# Designing a minibinder against a gamma-glutamylcyclotransferase family protein

A surface that mixes charged and nonpolar groups poses a chemical problem: a binder has to cover the nonpolar parts without leaving buried charges unpaired. The site studied here, on a gamma-glutamylcyclotransferase family protein from a Planctomycetaceae bacterium, combined acidic helices with loops bearing arginine, glycine and hydrophobic residues. All structures and all gains or losses in binding were computed, and none was checked by experiment.

Target sequence: MFPHDTPDPARTLIFAYGTLMRGECRHQYLDNQQFLGEALTLPKYRLVNCGTYPGLLDAPESGQSVYGEVWAVSAACKRVLDEVEGVDDKLYEARTVQLGSQFAASPVIAYFYLPDASALPVIDPDWRKFSST

Starting binder, 76 residues: DERAEEAIIDFIARILAENPEYDPFMEIARRRVERRIQKLRELRKEGKDTARSFIILLDLFIDYYEALLRYREENQ

In silico complex, binder last:
Amino acid sequence: MFPHDTPDPARTLIFAYGTLMRGECRHQYLDNQQFLGEALTLPKYRLVNCGTYPGLLDAPESGQSVYGEVWAVSAACKRVLDEVEGVDDKLYEARTVQLGSQFAASPVIAYFYLPDASALPVIDPDWRKFSST
Amino acid sequence: DERAEEAIIDFIARILAENPEYDPFMEIARRRVERRIQKLRELRKEGKDTARSFIILLDLFIDYYEALLRYREENQ
């Protein structure tokens, strides 16, 4: 019951790098959640085009800094995001992402793409450049 | 309206039945839509609210249909 919240000390920080960002097609899943700011990852990741949505991958040796937004979400919202991101279908995995700047010391969760991505196009690490069309 | 939602669900199910999986992306997308349909119908049988689940179904179907259209353009 999102609008009926009690204080929620178990809020999770989510790094949104794709369709969940402000102005993107699935942003409504973050309704009533708290925007904390824009962020870049450390240059240890890669963004691929999975079709109508991006995929975040580890790239520890030749990665780039991925653009996104950090949101504080309730436990109920986190459960919805897990469903939307297909965690139970092993489409994405929720785990910690390394960010820079004010979020460097914070445990922030991102959804990492799980299927084989070797044939997927690597794209600019800012999804907004693709979704603007 | 529950009847309108069910008509849309039936349409989506027919699209899935008429278009078999062609590659790994479509297989994953198809399964997510099918599972969401099942979950939505389970919620309805339990008398629970279905609005959020229906929105999720529509998003998953959009993902599936975009993949299908790309496949058809590349292979027809």
């Amino acid at each position: 019951m999102f609008p009926h919240d009690t204080p929620d000390p178990a809020r999770t920080l989510i790094f949104a790098y794709g369709t969940l960002m402000r102005g993107e097609c699935r942003h409504q899943y973050l309704d009533n959640q708290q925007f904390l700011g824009e962020a870049l990852t450390l240059p240890k990741y890669r963004l691929v085009n999975c079709g109508t949505y991006p995929g975040l991958l580890d790239a520890p040796e030749s990665g780039q800094s991925v653009y996104g937004e950090v949101w504080a979400v309730s436990a109920a919202c986190k459960r919805v995001l897990d469903e939307v991101e297909g965690v139970d279908d092993k489409l994405y995995e929720a785990r910690t992402v390394q960010l820079g700047s004010q979020f460097a010391a914070s445990p922030v969760i991102a959804y990492f793409y799980l299927p084989d991505a070797s044939a997927l196009p690597v794209i600019d690490p800012d999804w907004r450049k693709f979704s603007s069309t | 309206d529950e009847r309108a939602e069910e008509a849309i669900i039936d349409f989506i199910a027919r699209i899935l039945a008429e278009n078999p999986e062609y590659d790994p992306f479509m297989e994953i997308a198809r399964r997510r839509v099918e599972r969401r349909i099942q979950k939505l119908r389970e919620l309805r049988k339990e008398g629970k609210d279905t609005a959020r689940s229906f929105i999720i179904l529509l998003d998953l179907f959009i993902d599936y249909y975009e993949a299908l259209l790309r496949y058809r353009e590349e292979n027809q």

Initially, the binder's helix 2 presented R32, R35, R36 and K39 to the target's acidic E83 and D89. Helix 3 lay against target Y29, V80 and V84, while its D59 and D63 paired with target R26. Each design was made from the running best and compared with it, and mutations always refer to the binder.

## 1. R35K and R52L

With R35K and R52L, the modelled interface improved. On helix 2, lysine preserved the salt bridge to target D89. On helix 3, the arginine had packed against target V80, whereas leucine reached both V80 and Y29. A nonpolar side chain plausibly suited that patch better, although neither mutation was tested alone. This design became the running best.

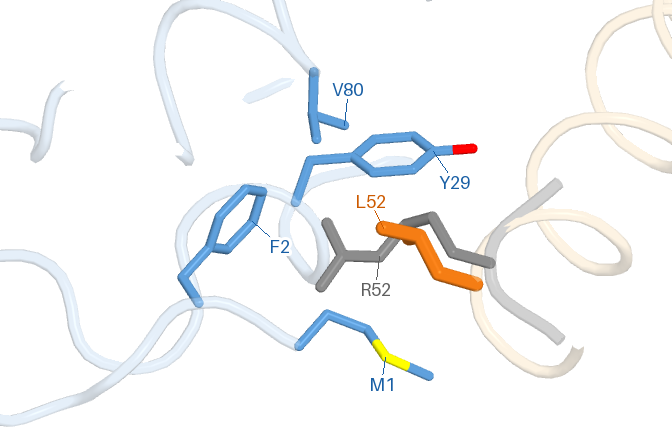
R52L beside target Y29 and V80, with the old side chain gray, the new one orange and target residues blue. Only one of the repeated predictions is pictured each time, with dashes for its possible hydrogen bonds; the description keeps to bonds found in a majority of the models.

## 2. L43K

L43K was predicted to impair binding. The leucine, on helix 2, had made no steady target contact, and lysine formed a salt bridge with target E83. However, the binder shifted: its F25 settled onto target N49, C50 and G51, while its R32 and K35 lost their bridges to target D89. The gains apparently did not cover the losses, and the mutation was dropped.

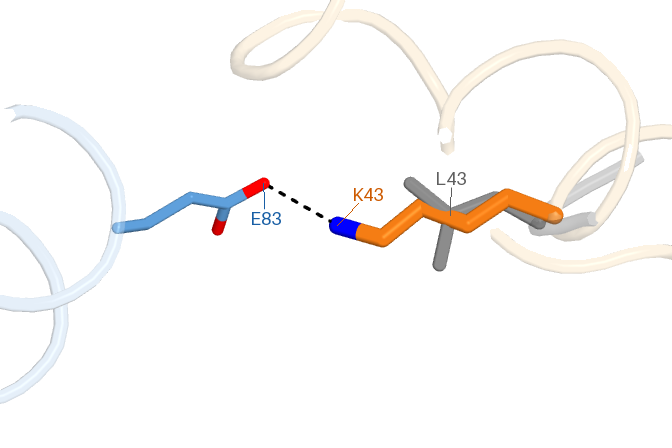
L43K near target E83, with the old binder laid onto the new pose.

## 3. D59N

D59N made the modelled interface deteriorate sharply, leaving no reliable pose. The aspartate had made a salt bridge and a backbone hydrogen bond with target R26, plus a hydrogen bond to target Y29. Asparagine is similar in size but neutral, which suggested that the charge mattered.

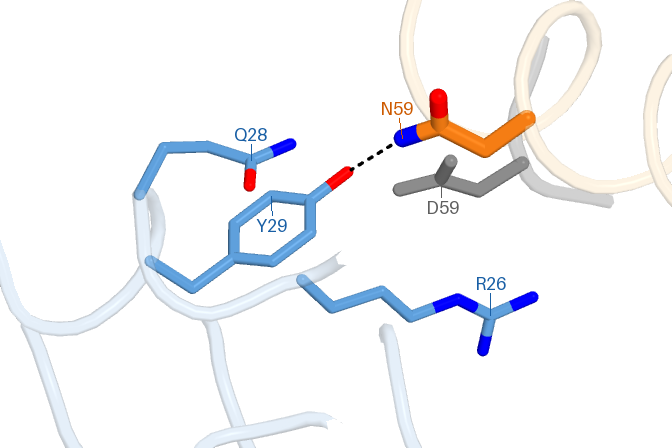
D59N with target R26, Q28 and Y29.

## 4. I55L

After I55L, predicted binding was essentially unchanged. On helix 3, isoleucine had rested against target Q28, and leucine touched Y29 as well. The extra contact brought no evident benefit, so isoleucine stayed.

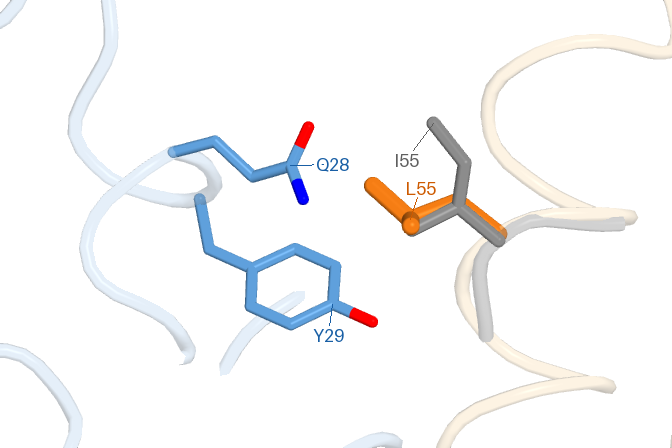
I55L beside target Q28 and Y29.

## 5. D59S

D59S was predicted to impair binding severely, and the binder could not be placed with confidence. Serine can form hydrogen bonds, but it is short and uncharged, probably a poor substitute for a carboxylate serving both target R26 and Y29.

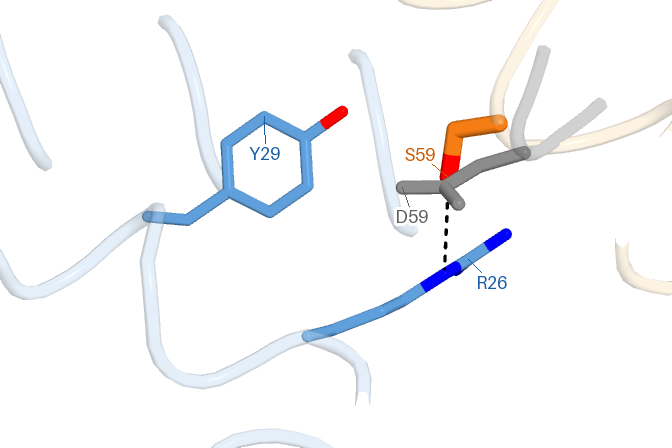
D59S with target R26 and Y29.

## 6. F25Y, L52M, D59E and R70Q

Under F25Y, L52M, D59E and R70Q, the modelled interface deteriorated greatly, with no dependable pose. Binder F25 and R70 had only grazed the target, while L52 had covered target Y29 and V80. Glutamate kept the charge at position 59, but its extra methylene may have misplaced the carboxylate. The accompanying mutations left that explanation uncertain.

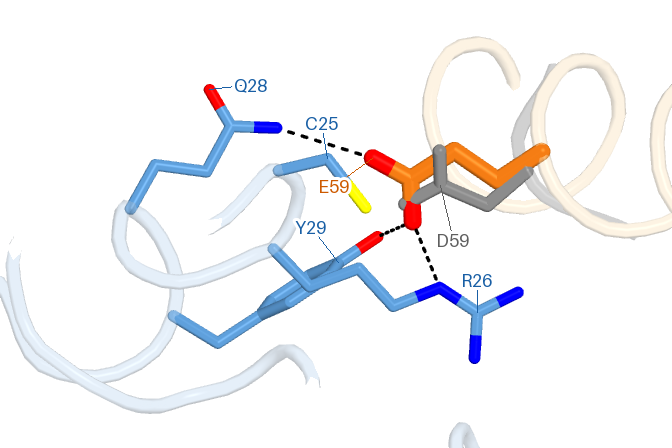
D59E among target C25, R26, Q28 and Y29.

## 7. F25Y and L43K

Pairing F25Y with L43K was predicted to impair binding. The tyrosine packed on target G51, but the lysine hardly reached target E83. Binder L52 lost target Y29, and binder R32 left its bridge with target D89 and approached target R26, a potentially repulsive pairing. Since L43K had been unfavorable alone, tyrosine could not be singled out.

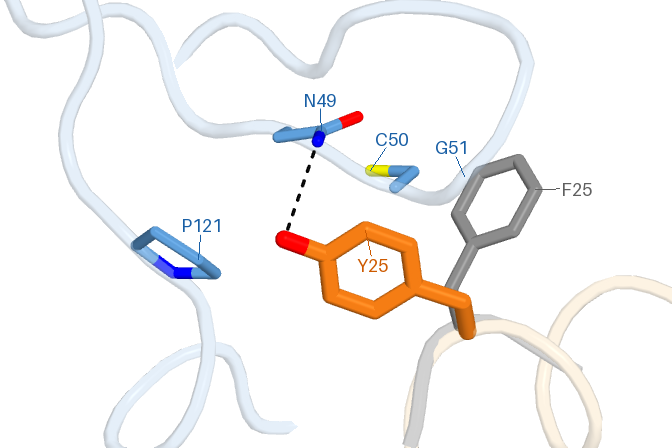
F25Y near target N49, C50, G51 and P121, with the old binder laid onto the new pose.

## 8. F25G, L52Y, I62K and D63N

F25G, L52Y, I62K and D63N together caused a large deterioration of the modelled interface, and no credible pose emerged. Binder D63 had paired with target R26, hydrogen-bonded to T52 and packed on Y53. Neutralizing it, with a new lysine next door, may have weakened the attraction to R26. Glycine in a helix and a bulkier ring at position 52 were other possible costs.

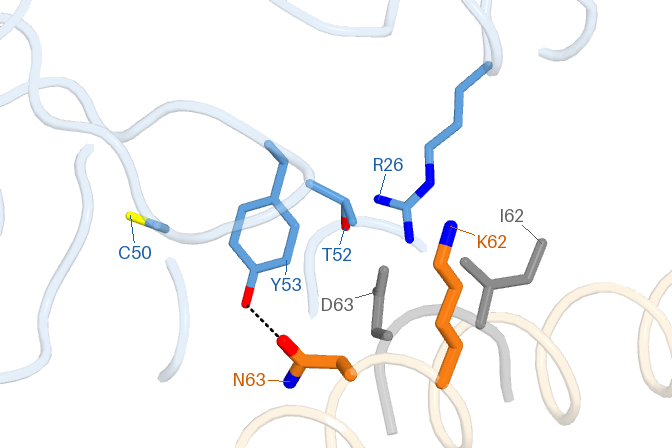
D63N and I62K near target R26, C50, T52 and Y53.

## 9. F25N and K35R

F25N with K35R left the modelled interface about as it was. The phenylalanine had only brushed target Y53, L91 and Y113, and asparagine still brushed Y113. Arginine kept the bridge to target D89, and binder R32 gained a hydrogen bond to the target's E83 backbone. In this pose the ring seemed dispensable. The running best was retained.

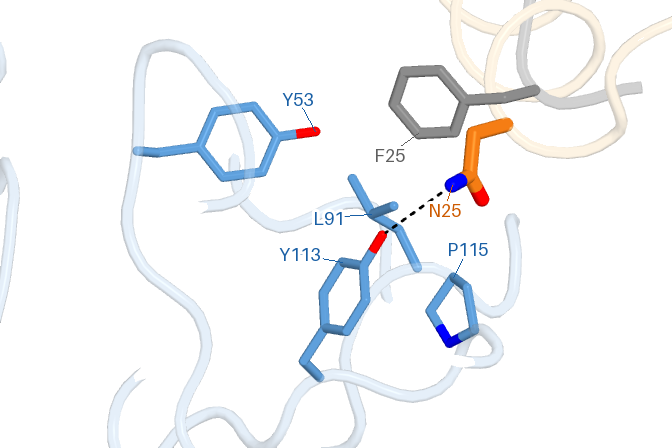
F25N near target Y53, L91, Y113 and P115.

## 10. R3E, P24I, I55S and A67L

The set R3E, P24I, I55S and A67L was predicted to improve binding. Positions 24 and 67 had lacked steady target contacts; now isoleucine on helix 2 packed against target L120, and leucine on helix 3 covered target G51 and T52. Serine 55 gave up the packing on target Q28 and only skimmed Y29, while position 3 stayed off the interface.

The pose shifted, seating binder F25 on target N49, C50 and G51 and breaking the bridges from binder R32 and K35 to target D89. Design 2 had made a similar trade unfavorably, so the added nonpolar packing may have tipped the balance. No mutation was isolated, and all four entered the running best.

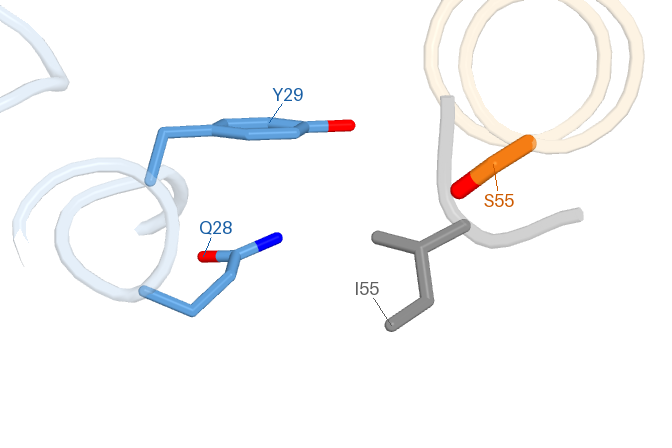
I55S beside target Q28 and Y29.

## 11. K39D, D59Y, D63S and E66V

With K39D, D59Y, D63S and E66V, the modelled interface deteriorated heavily. The binder adopted a different pose in which none of these positions held a steady target contact. Both acidic partners of target R26 were gone, as was the packing on target T52 by binder D63 and E66. An aspartate at position 39 might also have been repelled by target E83 and D88.

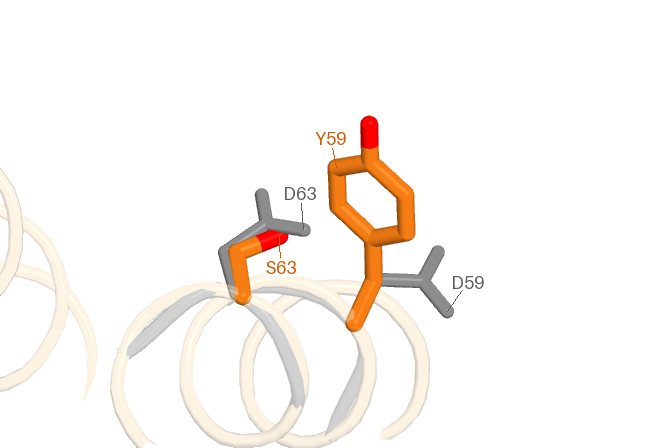
D59Y and D63S, with the old binder laid onto the new pose and no target residue close enough to draw.

## 12. E21D, F25Q, R36L and R44A

A large impairment of binding was predicted for E21D, F25Q, R36L and R44A. Binder F25 had by now packed against target N49, C50, G51 and P121; glutamine instead hydrogen-bonded to target Y113. Leucine 36 lost the arginine's salt bridge and backbone hydrogen bond with target E83, and binder L67 left target G51 and T52. Positions 21 and 44 made no steady contact. The bridges to target D89 returned, but evidently did not compensate.

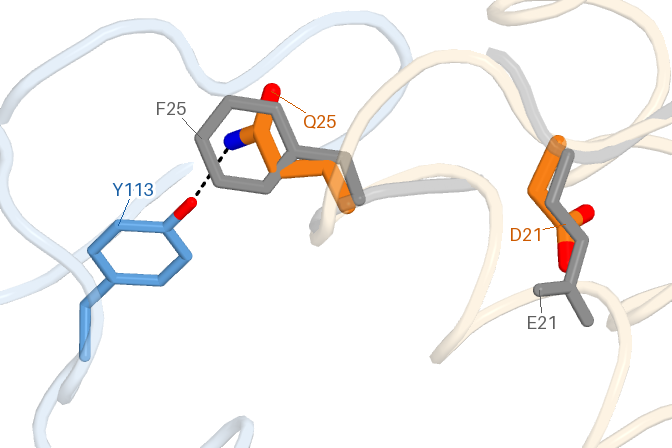
F25Q and E21D, with target Y113 and the old binder laid onto the new pose.

## 13. R32L and L52Q

R32L and L52Q were predicted to impair binding greatly, and no trustworthy pose was found. The arginine had hydrogen-bonded to target Y53 and the V84 backbone while packing on L91, and leucine cannot make those side-chain hydrogen bonds. Glutamine replaced a nonpolar contact with target V80 and E83. Either loss could have been responsible.

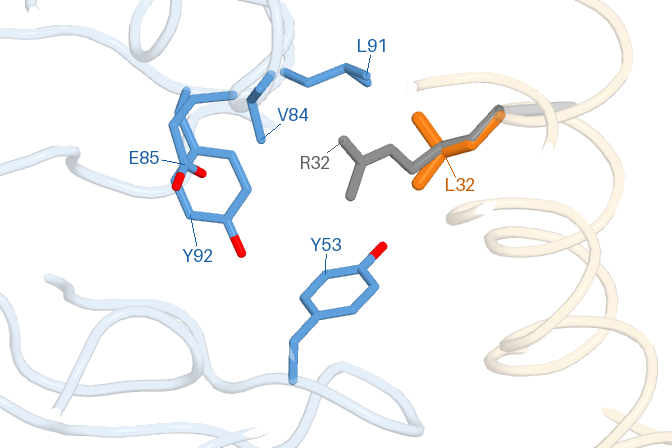
R32L near target Y53, V84, E85, L91 and Y92, with the variant laid onto the earlier pose.

## 14. F25T and K35Q

The modelled interface deteriorated with F25T and K35Q. Threonine only grazed target C50, G51 and L120, although binder R70 gained a hydrogen bond to the G51 backbone. Position 35 touched target D89 lightly both before and after. The lost aromatic packing was thus the likelier cause: unlike in design 9, the ring had been well seated.

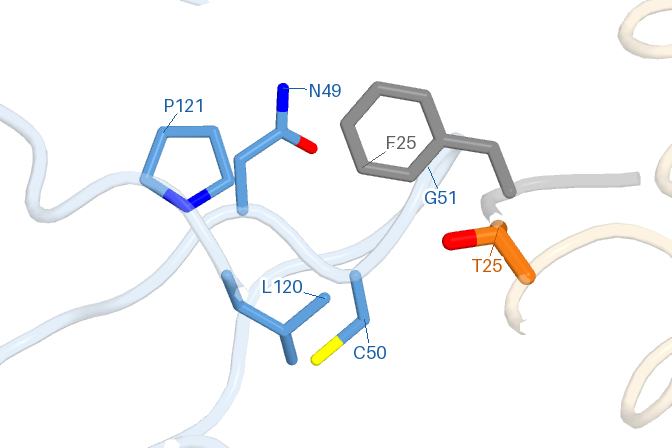
F25T near target N49, C50, G51, L120 and P121.

## 15. L60A

L60A was predicted to improve binding. Neither side chain at this helix 3 position made steady target contact, yet binder R32 regained its salt bridge with target D89. The smaller residue may have let the helices settle differently, but the contacts did not establish a mechanism. The mutation joined the running best.

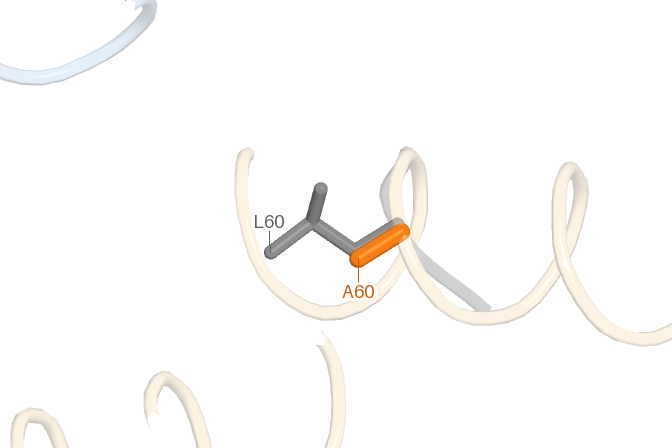
L60A, with no target residue close enough to draw.

## 16. V33I, R36L, L67A and L69Q

Combining V33I, R36L, L67A and L69Q made the modelled interface deteriorate. Leucine 36 gave up salt bridges to target E83 and D89, and alanine 67 no longer reached target G51 and T52. Positions 33 and 69 stayed off the interface, so those two losses were the natural suspects.

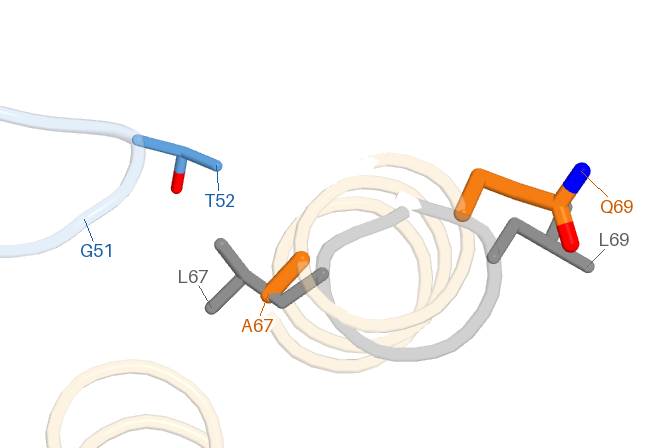
L67A and L69Q, with target G51 and T52.

## What this target wants from a binder

Design 15 was the best overall, with predicted binding far better than at the start. It carried R3E, P24I, R35K, R52L, I55S, L60A and A67L.

Final binder: DEEAEEAIIDFIARILAENPEYDIFMEIARRRVEKRIQKLRELRKEGKDTALSFSILLDAFIDYYELLLRYREENQ

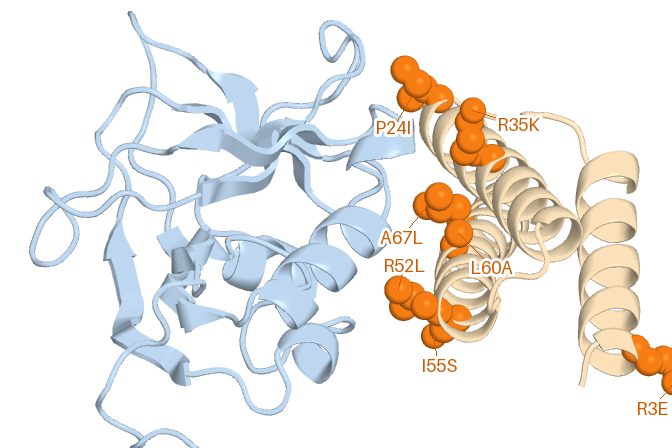
The final complex, with the target pale blue, the binder pale orange and side chains that differ from the start as orange spheres.

The predictions favored aspartates at binder positions 59 and 63, facing target R26; the evidence was firmest for D59, which was mutated alone. On helix 2 they favored basic side chains toward target E83 and D89, particularly R32 and R36, supported by K35 and K39.

Nonpolar side chains completed the preferred interface: binder L52 and I56 around target V80, E83 and V84, I24 and I28 on target L120, and F25 and L67 on the target's N49–T52 stretch. A small alanine was preferred at binder position 60.

The predictions argued against replacing D59, adding lysine at position 43 and, less conclusively, putting leucine at 32 or 36 or a polar residue in place of a well-seated F25. A new salt bridge alone was no guarantee of a better modelled interface.